# Reading an antibody interface on an Achromobacter response regulator

A proline sits in a surface loop of our target, a response regulator transcription factor from Achromobacter, with side chains of the starting antibody Fv gathered around it.

Target: MRILLVDDDIATAELIAECLTLEDGVTVDIASTGSDALRACLKFQPDTVLLDVELPDISGLELASQITALCPDARIVVLSGLASNHGMNNLPPDVDAYLVKPIDFEVLHEHILR

Starting Fv: VH: QVQLQHSGGGLEQPGGSLRISCAASGFSVSSYAMSWVRQAPGKGLQWVSTILGFENIAHYADSVRGRFTVSRDTSKNMVYLQMNSLRVEDTALYYCVKEQRGSDFWGQGTLVTVSS VL: DIQMTQSPATLSVSPGETVTLSCRASQSIKRVLAWYRHKAGQAPMILVSGRRSLASGAPARFSGSGYGTEFTLTITSLQSEDFAVYYCLQYNPSSKTFGQGTKVEVK

In silico complex, binder last:
């Protein structure tokens, strides 16, 4: 399982990556900008992308659209700091799941591990 | 409101060149992959080309590679298909497509006819 | 290139029937498959993407299934607008391939 974590908060990203790599067969790469994330998609070919909506160079939703064009098999999970008004049936077209920060470790495992 | 307006279709001779265009409104052509899909008379749909938002990476069907070039002009919000060395089998209705998973949008198409 | 083969080529059915269309890929495309309905004189309409996700604005009577090389589209209770040609598409970014189409016709 290859996971790309896109978050400009490096300290938070590293903590999440450490939690995820506790599972056997999980590899995590981190990108701190939209541009780095798109380059990582080409090189790393992630199975799942964990995507913060608040990035310095691009909106997370615009980035999701570009990721699905590069990696159409990738699962896109958006991370938000706000309690979302998004229901499961109202997800943006390119998004597979929406998680609210702070991230519950068990919820994160449910959306990533099969 | 998403709209795609086609222009530039017409009649051309084999070996000739033609540029067809797609004007977008309601979204930026730099934010989405944009595709050309064609349908020859009495035939099914055929993917022709895609241009990605990232680094203008472009891909082509084998039947058109080396002859066709997809491009875009972000300032005019336009997508182009430059068709060189035209062949009779390039005769088709050409659609411009905004790609988005589960929500793509197709223009009405423009007709390209290649005959002597 | 990945070849996409649809079956049947033509299907004659009555309104209100339930039908299943098939699409086979020459190699695994995992879930990267979409279904389109194409009515004469209109642009194609996406029905399903990611093998089973109902497209925005598509009627709920459409459902998709499959993974890897074998995929199906099911249409429950056919409506008058469903008599059309249906295409599957594998949409990997470097090379995209439509199937040859299945024509669904009345009677």
């Amino acid at each position: 399982m290859r996971i790309l974590l896109v978050d400009d908060d490096i300290a938070t990203a590293e903590l999440i990556a450490e939690c995820l790599t506790l599972e056997d067969g999980v590899t995590v790469d981190i990108a701190s900008t939209g541009s780095d994330a798109l380059r990582a998609c080409l090189k790393f070919q992630p199975d799942t992308v964990l995507l913060d909506v608040e990035l310095p160079d691009i909106s997370g939703l615009e980035l999701a659209s570009q990721i699905t064009a590069l990696c159409p098999d990738a699962r896109i999970v958006v991370l938000s700091g706000l309690a979302s008004n998004h229901g499961m049936n109202n997800l943006p077209p390119d998004v597979d799941a929406y998680l609210v920060k702070p991230i519950d470790f068990e919820v994160l495992h449910e959306h990533i591990l099969r | 409101q998403v709209q795609l307006q086609h222009s530039g279709g017409g009649l051309e001779q084999p070996g000739g060149s033609l540029r067809i265009s797609c004007a977008a409104s309601g979204f930026s052509v730099s934010s989405y992959a944009m595709s050309w899909v064609r349908q020859a008379p009495g035939k099914g749909l055929q993917w022709v080309s895609t241009i990605l938002g990232f680094e203008n990476i472009a891909h082509y069907a084998d039947s058109v590679r080396g002859r066709f070039t997809v491009s875009r002009d972000t300032s005019k919000n336009m997508v182009y298909l430059q068709m060189n060395s035209l062949r009779v089998e390039d005769t088709a209705l050409y659609y411009c497509v905004k790609e988005q998973r589960g929500s793509d949008f197709w223009g009405q198409g423009t007709l390209v006819t290649v005959s002597s | 290139d990945i070849q996409m083969t649809q079956s049947p080529a033509t299907l004659s059915v009555s309104p209100g029937e339930t039908v299943t269309l098939s699409c086979r890929a020459s190699q695994s495309i995992k879930r990267v498959l979409a279904w389109y309905r194409h009515k004469a004189g209109q642009a194609p309409m996406i029905l399903v993407s990611g093998r089973r996700s109902l497209a925005s604005g598509a009627p709920a009577r459409f459902s998709g299934s499959g993974y890897g090389t074998e995929f199906t589209l099911t249409i429950t209770s056919l409506q008058s607008e469903d008599f059309a040609v249906y295409y599957c598409l594998q949409y990997n970014p470097s090379s995209k391939t439509f199937g040859q189409g299945t024509k669904v016709e009345v009677k």

That proline is Pro72. Nearby loops carry Asp73, Pro93, Asp94 and Asp96, while helices supply Leu38, Arg39, Leu42 and Leu70. Antibody residues are marked VH or VL and numbered sequentially along each chain; unmarked residues are the target's. Each design is made from, and compared with, the best so far, called the template. No binding experiment backs what follows: structures and outcomes alike are predictions.

## Design 1

Problem: How would you characterise the impact of VH S30V + VH L52H on the bound state?

Solution: The predicted bound state is stabilised, and both substitutions enter the template. In CDR-H2, VH Leu52 rests on Leu70, whereas histidine covers Ala69 too. VH position 30 only grazes Gln66 before and after. The flat ring may suit this shallow nonpolar surface, though neither substitution is tested alone.

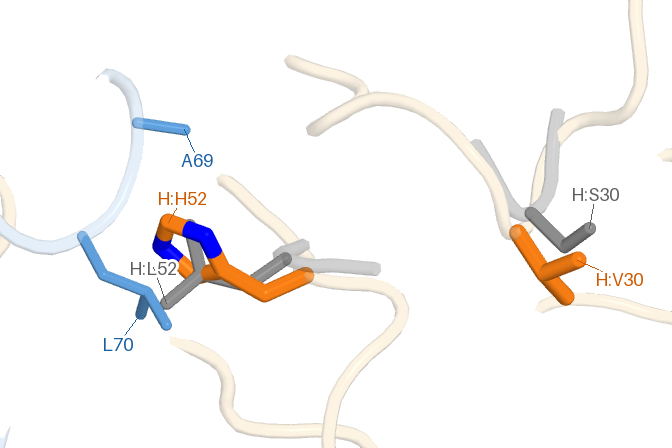
VH L52H and VH S30V with Ala69 and Leu70; close-ups show old side chains gray, new ones orange and target residues blue. In every panel, a dashed line is a polar contact in that particular model; the text goes by what most predictions agree on, which may be fewer bonds.

## Design 2

Problem: Judge VH F54R + VH G102P: does binding drop?

Solution: Yes, predicted binding drops sharply, and no reliable pose emerges. VH Phe54 lies on Leu38, Arg39, Leu42 and Leu70, so arginine would bring charge to a greasy patch already holding a positive residue. VH Gly102 has no lasting contact, but proline could strain CDR-H3.

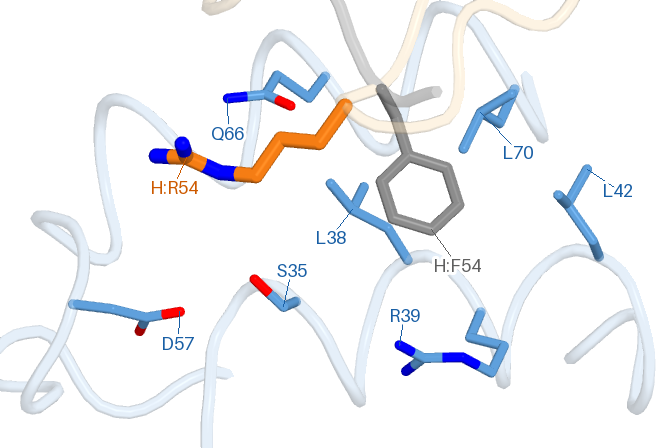
VH F54R with Leu38, Arg39, Leu42 and Leu70.

## Design 3

Problem: May I ask whether VH A33P + VH F54Y loosens the hold on the target?

Solution: Yes, the modelled hold is much reduced. VH Pro33 presses on Ala69, which alanine only brushes. VH Tyr54 hydrogen-bonds to Arg39 but leaves Leu70, and the template's salt bridge from VH Glu55 to Arg39 disappears. The new hydrogen bond may be a poor exchange for that charge pair.

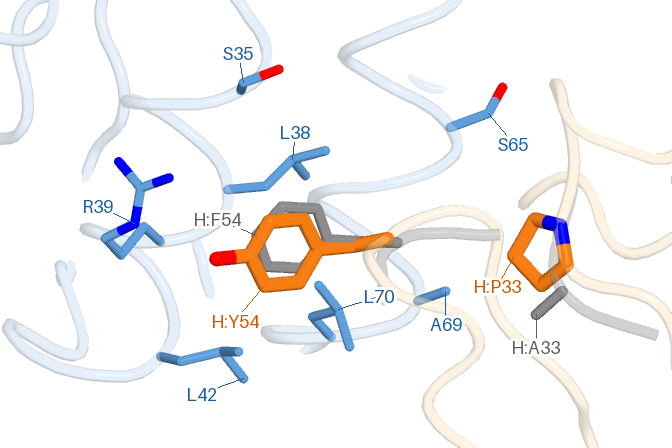
VH F54Y and VH A33P with Leu38, Arg39, Leu42 and Ala69.

## Design 4

Problem: What does VH F54W + VL P93F do to the bound state?

Solution: It is strongly destabilised in the prediction. VH Trp54 keeps Leu38, Arg39 and Leu42, but the VH Glu55 salt bridge goes again. VL position 93 abandons Pro72 for Leu42 and Leu70. Two enlarged side chains may be crowding the same helical patch.

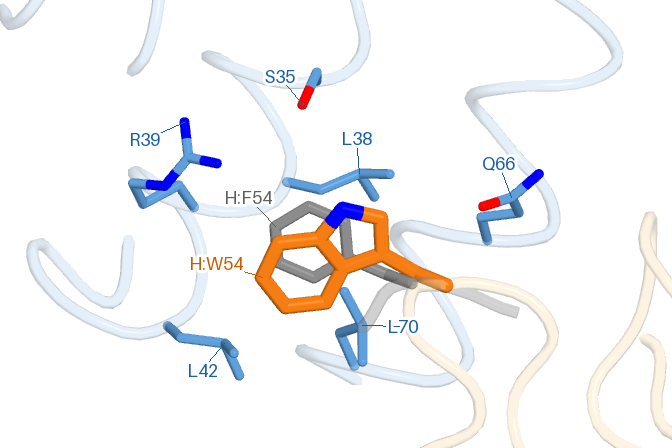
VH F54W with Leu38, Arg39, Leu42 and Leu70.

## Design 5

Problem: Consider VL V32E + VL Y91E: does binding fall?

Solution: Yes, it is predicted to fall steeply, with no dependable placement of the antibody. Both original residues lie against Pro72, and the valine also meets Asp73. Glutamates probably cover a proline ring poorly and repel the neighbouring aspartate.

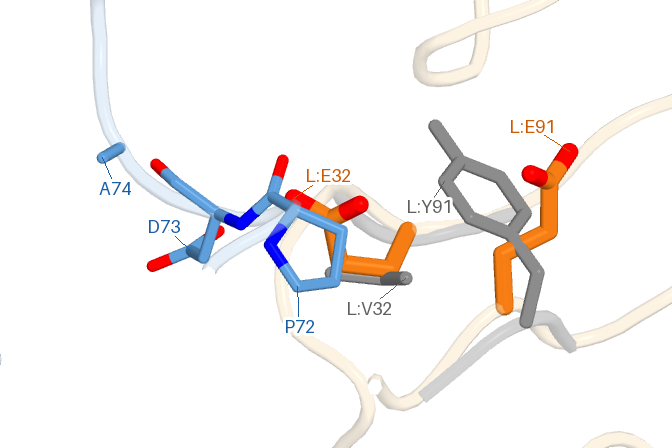
VL V32E and VL Y91E, laid onto the template's pose, with Pro72, Asp73 and Ala74.

## Design 6

Problem: Would you say VH Y32N + VH H52I reduces the hold?

Solution: Yes, the computed hold is reduced. VH Asn32 scarcely reaches Ser65, where tyrosine packs. VH Ile52 adds Gln66 to its contacts, but VH Phe54 shifts from Arg39, Leu42 and Leu70 towards Gly34 and Ile58. Displacing that ring plausibly costs more than the new contacts return.

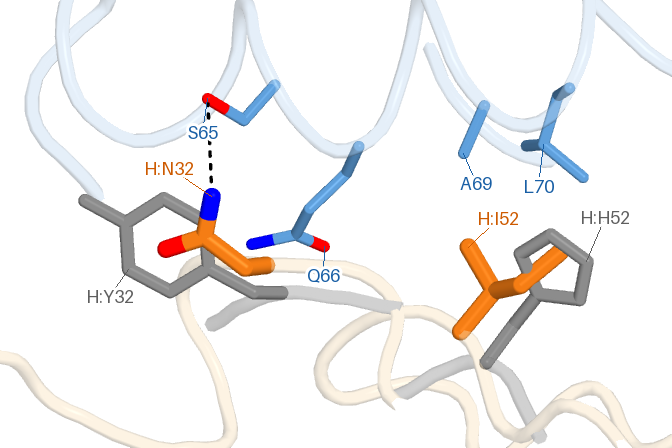
VH H52I and VH Y32N with Ser65, Gln66, Ala69 and Leu70.

## Design 7

Problem: How does the bound state respond to VH H52F + VH R101H?

Solution: The modelled bound state is destabilised. VH Phe52 touches the same residues as histidine. In CDR-H3, VH Arg101 packs against Asp94, hydrogen-bonds to its backbone and pairs with Asp96; histidine retains only a hydrogen bond from its own backbone. VH Gln100 also swaps its hydrogen bond from Asp94 to Ser65. The missing charge is a likely cause.

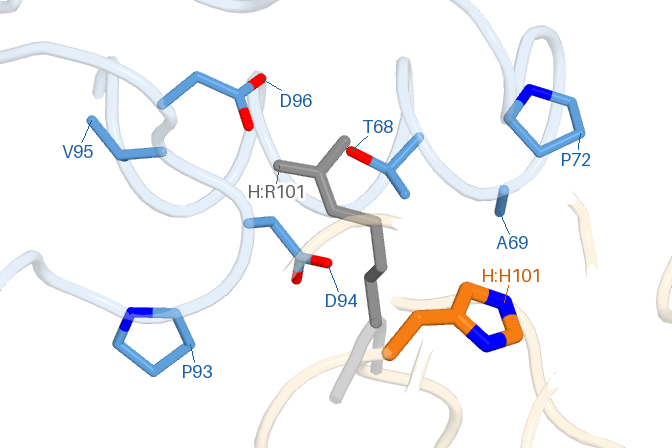
VH R101H with Pro93, Asp94 and Asp96.

## Design 8

Problem: Judge VH H52L + VL V32N: does binding drop?

Solution: Yes, expected binding drops heavily, and the pose becomes uncertain. Leucine at VH position 52 is compatible with the starting complex, so suspicion falls on the polar asparagine replacing valine against Pro72. The reversion may contribute too.

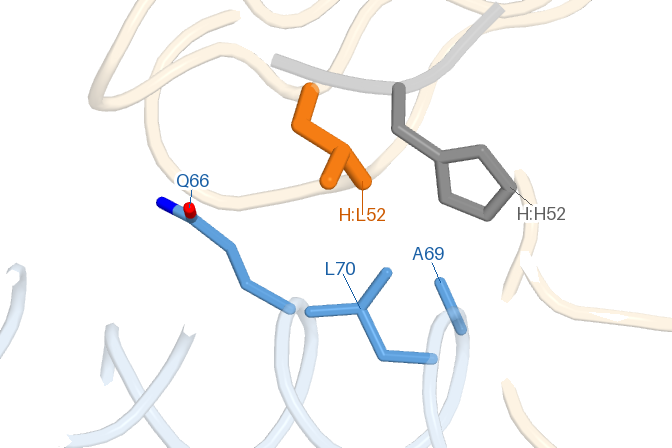
VH H52L with Gln66, Ala69 and Leu70.

## Design 9

Problem: If I may ask, does VH S31N + VH R101T weaken the hold?

Solution: Yes, the predicted hold weakens. VH Asn31 preserves serine's hydrogen bond to Glu62, though not its packing. VH Thr101, like histidine, keeps just the backbone hydrogen bond to Asp94, and VL Arg31 stops packing on Asp73. Again, a long positive side chain seems better suited to reaching Asp96.

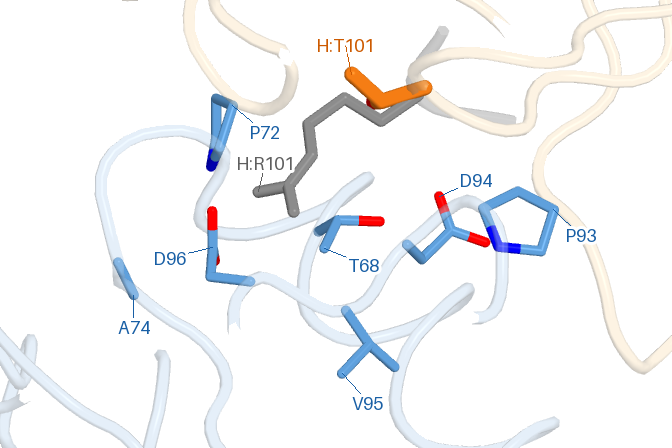
VH R101T with Pro93, Asp94 and Asp96.

## Design 10

Problem: How would you describe the bound state after VH Q100Y + VL R31I?

Solution: It is computed to be greatly destabilised. VH Tyr100 spreads over Ser65, Pro93 and Asp94 but lacks glutamine's hydrogen bond to Asp94. VL Ile31 still touches Asp73, without arginine's salt bridge or its hydrogen bonds to the Asp73 and Ala74 backbone. Packing apparently cannot replace polar partners on these acidic loops.

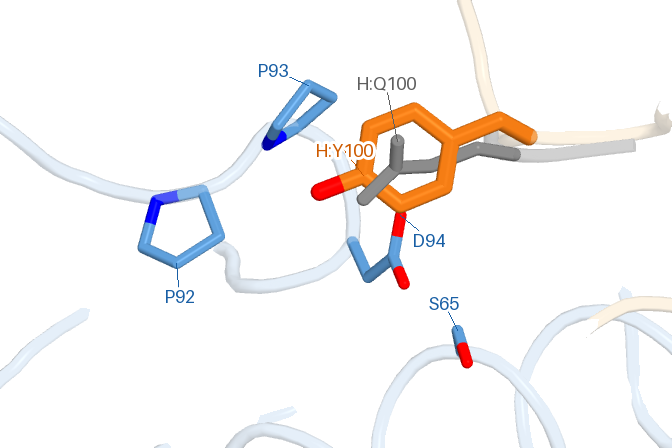
VH Q100Y with Ser65, Pro93 and Asp94.

## Design 11

Problem: Weigh up VH G102L + VL Y91E: does binding decline?

Solution: Yes, the predicted decline is large. VH Leu102 gains only a glancing contact with Pro93. VL Glu91 hardly meets Pro72, and VL Arg31 loses its hydrogen bond to Ala74. As in Design 5, removing the aromatic ring from Pro72 may be costly, though losing the glycine could matter too.

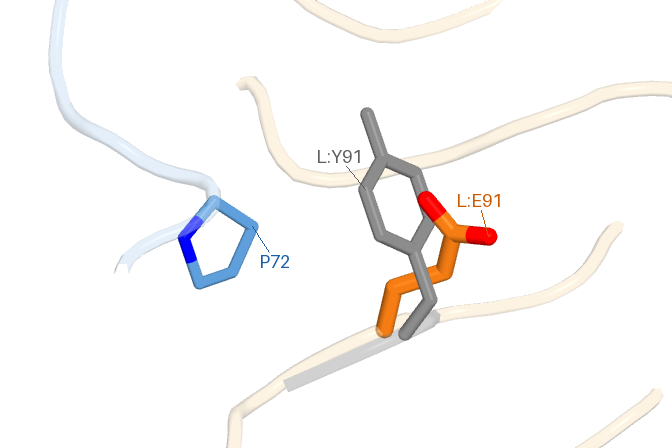
VL Y91E with Pro72.

## Design 12

Problem: Might VH Y32R + VL R31K reduce the hold?

Solution: Yes, the hold is reduced in the model. VH Arg32 stays on Ser65 and gains a salt bridge to Asp94. VL Lys31 keeps the positive charge yet merely packs on Asp73, losing the salt bridge and backbone hydrogen bonds. Arginine's broad, branched tip may matter as much as its charge.

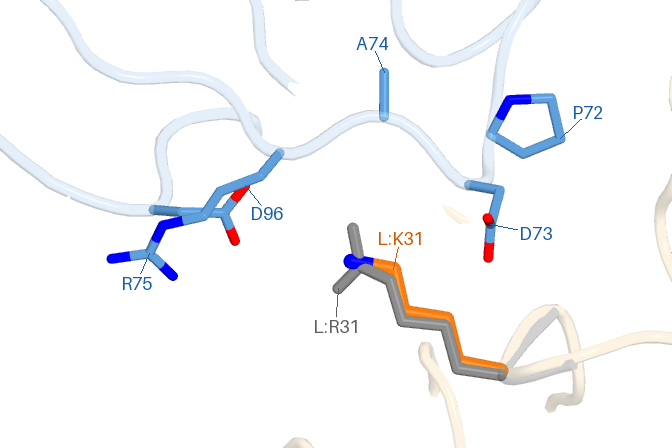
VL R31K with Pro72, Asp73 and Ala74.

## Design 13

Problem: What is the impact of VH V29F + VL S53G on the bound state?

Solution: The predicted bound state is stabilised, and both substitutions join the template. Neither position contacts the target steadily, before or after. VL Arg51 now hydrogen-bonds to the Asp73 backbone and lies against Arg75, despite their like charges. Meanwhile VH Phe54 leaves Leu70, VL Lys30 loses its salt bridge to Asp73, and VL Arg31 loses its hydrogen bond to that residue's backbone. These mixed contacts do not explain the gain; the loops may simply settle differently.

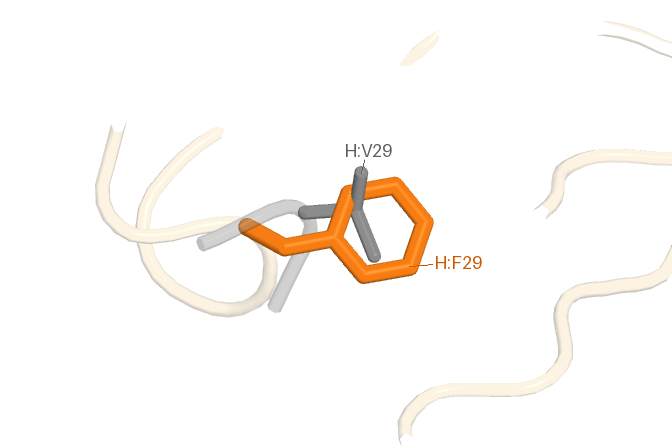
VH V29F, with no target residue close enough to be drawn.

## Design 14

Problem: Judge VH R101G + VL R51S: does binding drop?

Solution: Yes, modelled binding drops severely, leaving no trustworthy pose. In this template VH Arg101 packs on Thr68 and Asp94, hydrogen-bonds to the Pro93 and Asp94 backbone and pairs with Asp96. Glycine has no side chain to offer, and serine is probably too short for VL Arg51's contacts. Both acidic loops likely lose an anchor at once.

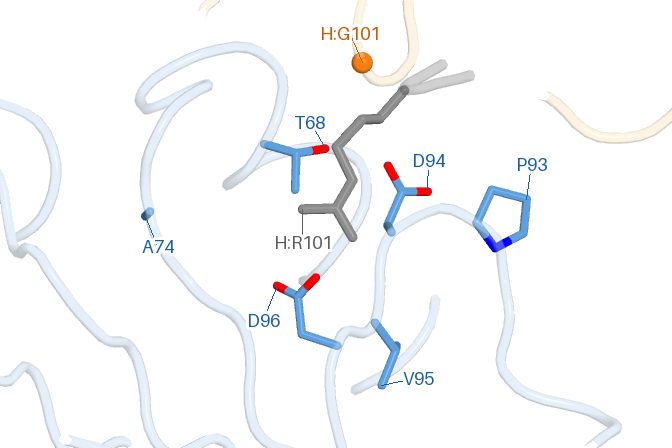
VH R101G, laid onto the template's pose, with Thr68, Pro93, Asp94 and Asp96.

## Design 15

Problem: May I ask whether VH S31Y + VL R52Y lessens the hold?

Solution: Yes, the expected hold lessens. VH Ser31 barely reaches the target in this template, whereas tyrosine packs on Ile58 and Glu62 and hydrogen-bonds to Glu62 and Ser65. VL position 52 rests on Pro93 either way. The contacts do not account for the loss, though removing a positive charge near the acidic loop might.

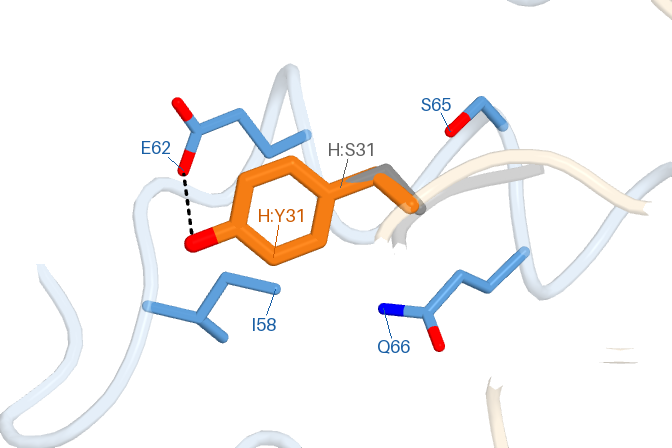
VH S31Y with Ile58, Glu62, Ser65 and Gln66.

## What this target wants

Design 13 is the best overall, carrying VH V29F + VH S30V + VH L52H + VL S53G. It is predicted to bind far better than the starting Fv, with a confidently modelled interface.

Final Fv: VH: QVQLQHSGGGLEQPGGSLRISCAASGFSFVSYAMSWVRQAPGKGLQWVSTIHGFENIAHYADSVRGRFTVSRDTSKNMVYLQMNSLRVEDTALYYCVKEQRGSDFWGQGTLVTVSS VL: DIQMTQSPATLSVSPGETVTLSCRASQSIKRVLAWYRHKAGQAPMILVSGRRGLASGAPARFSGSGYGTEFTLTITSLQSEDFAVYYCLQYNPSSKTFGQGTKVEVK

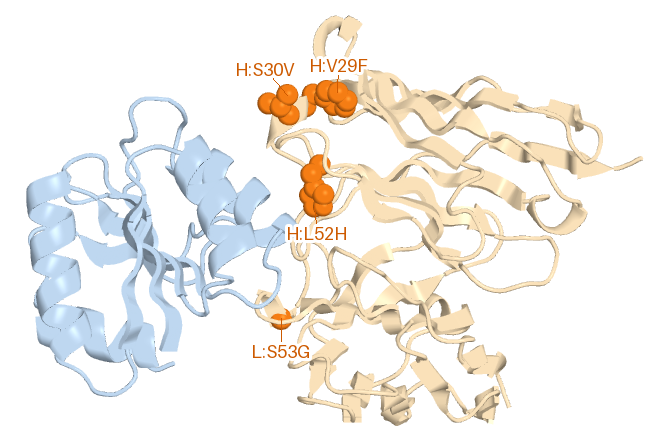
The final complex, target pale blue and antibody pale orange, with side chains that differ from the start as orange spheres.

Because substitutions come in pairs, each preference is an inference. On the helices, the predictions favor VH Phe54 against Leu38, Arg39 and Leu42, VH Glu55 paired with Arg39, VH His52 over Ala69 and Leu70, and VH Tyr32 on Ser65. Around Pro72 they favor nonpolar cover from VL Val32, VL Tyr91 and VL Pro93. On the acidic loops they favor VH Arg101 reaching Asp94 and Asp96, VL Arg31 and VL Arg51 at Asp73, and VH Gln100 hydrogen-bonding to Asp94.

They disfavor bulkier or charged replacements at VH position 54, acidic or small polar residues against Pro72, replacing VH Gly102, and trading away the interface arginines, even for lysine. Extra contacts alone do not ensure better predicted binding.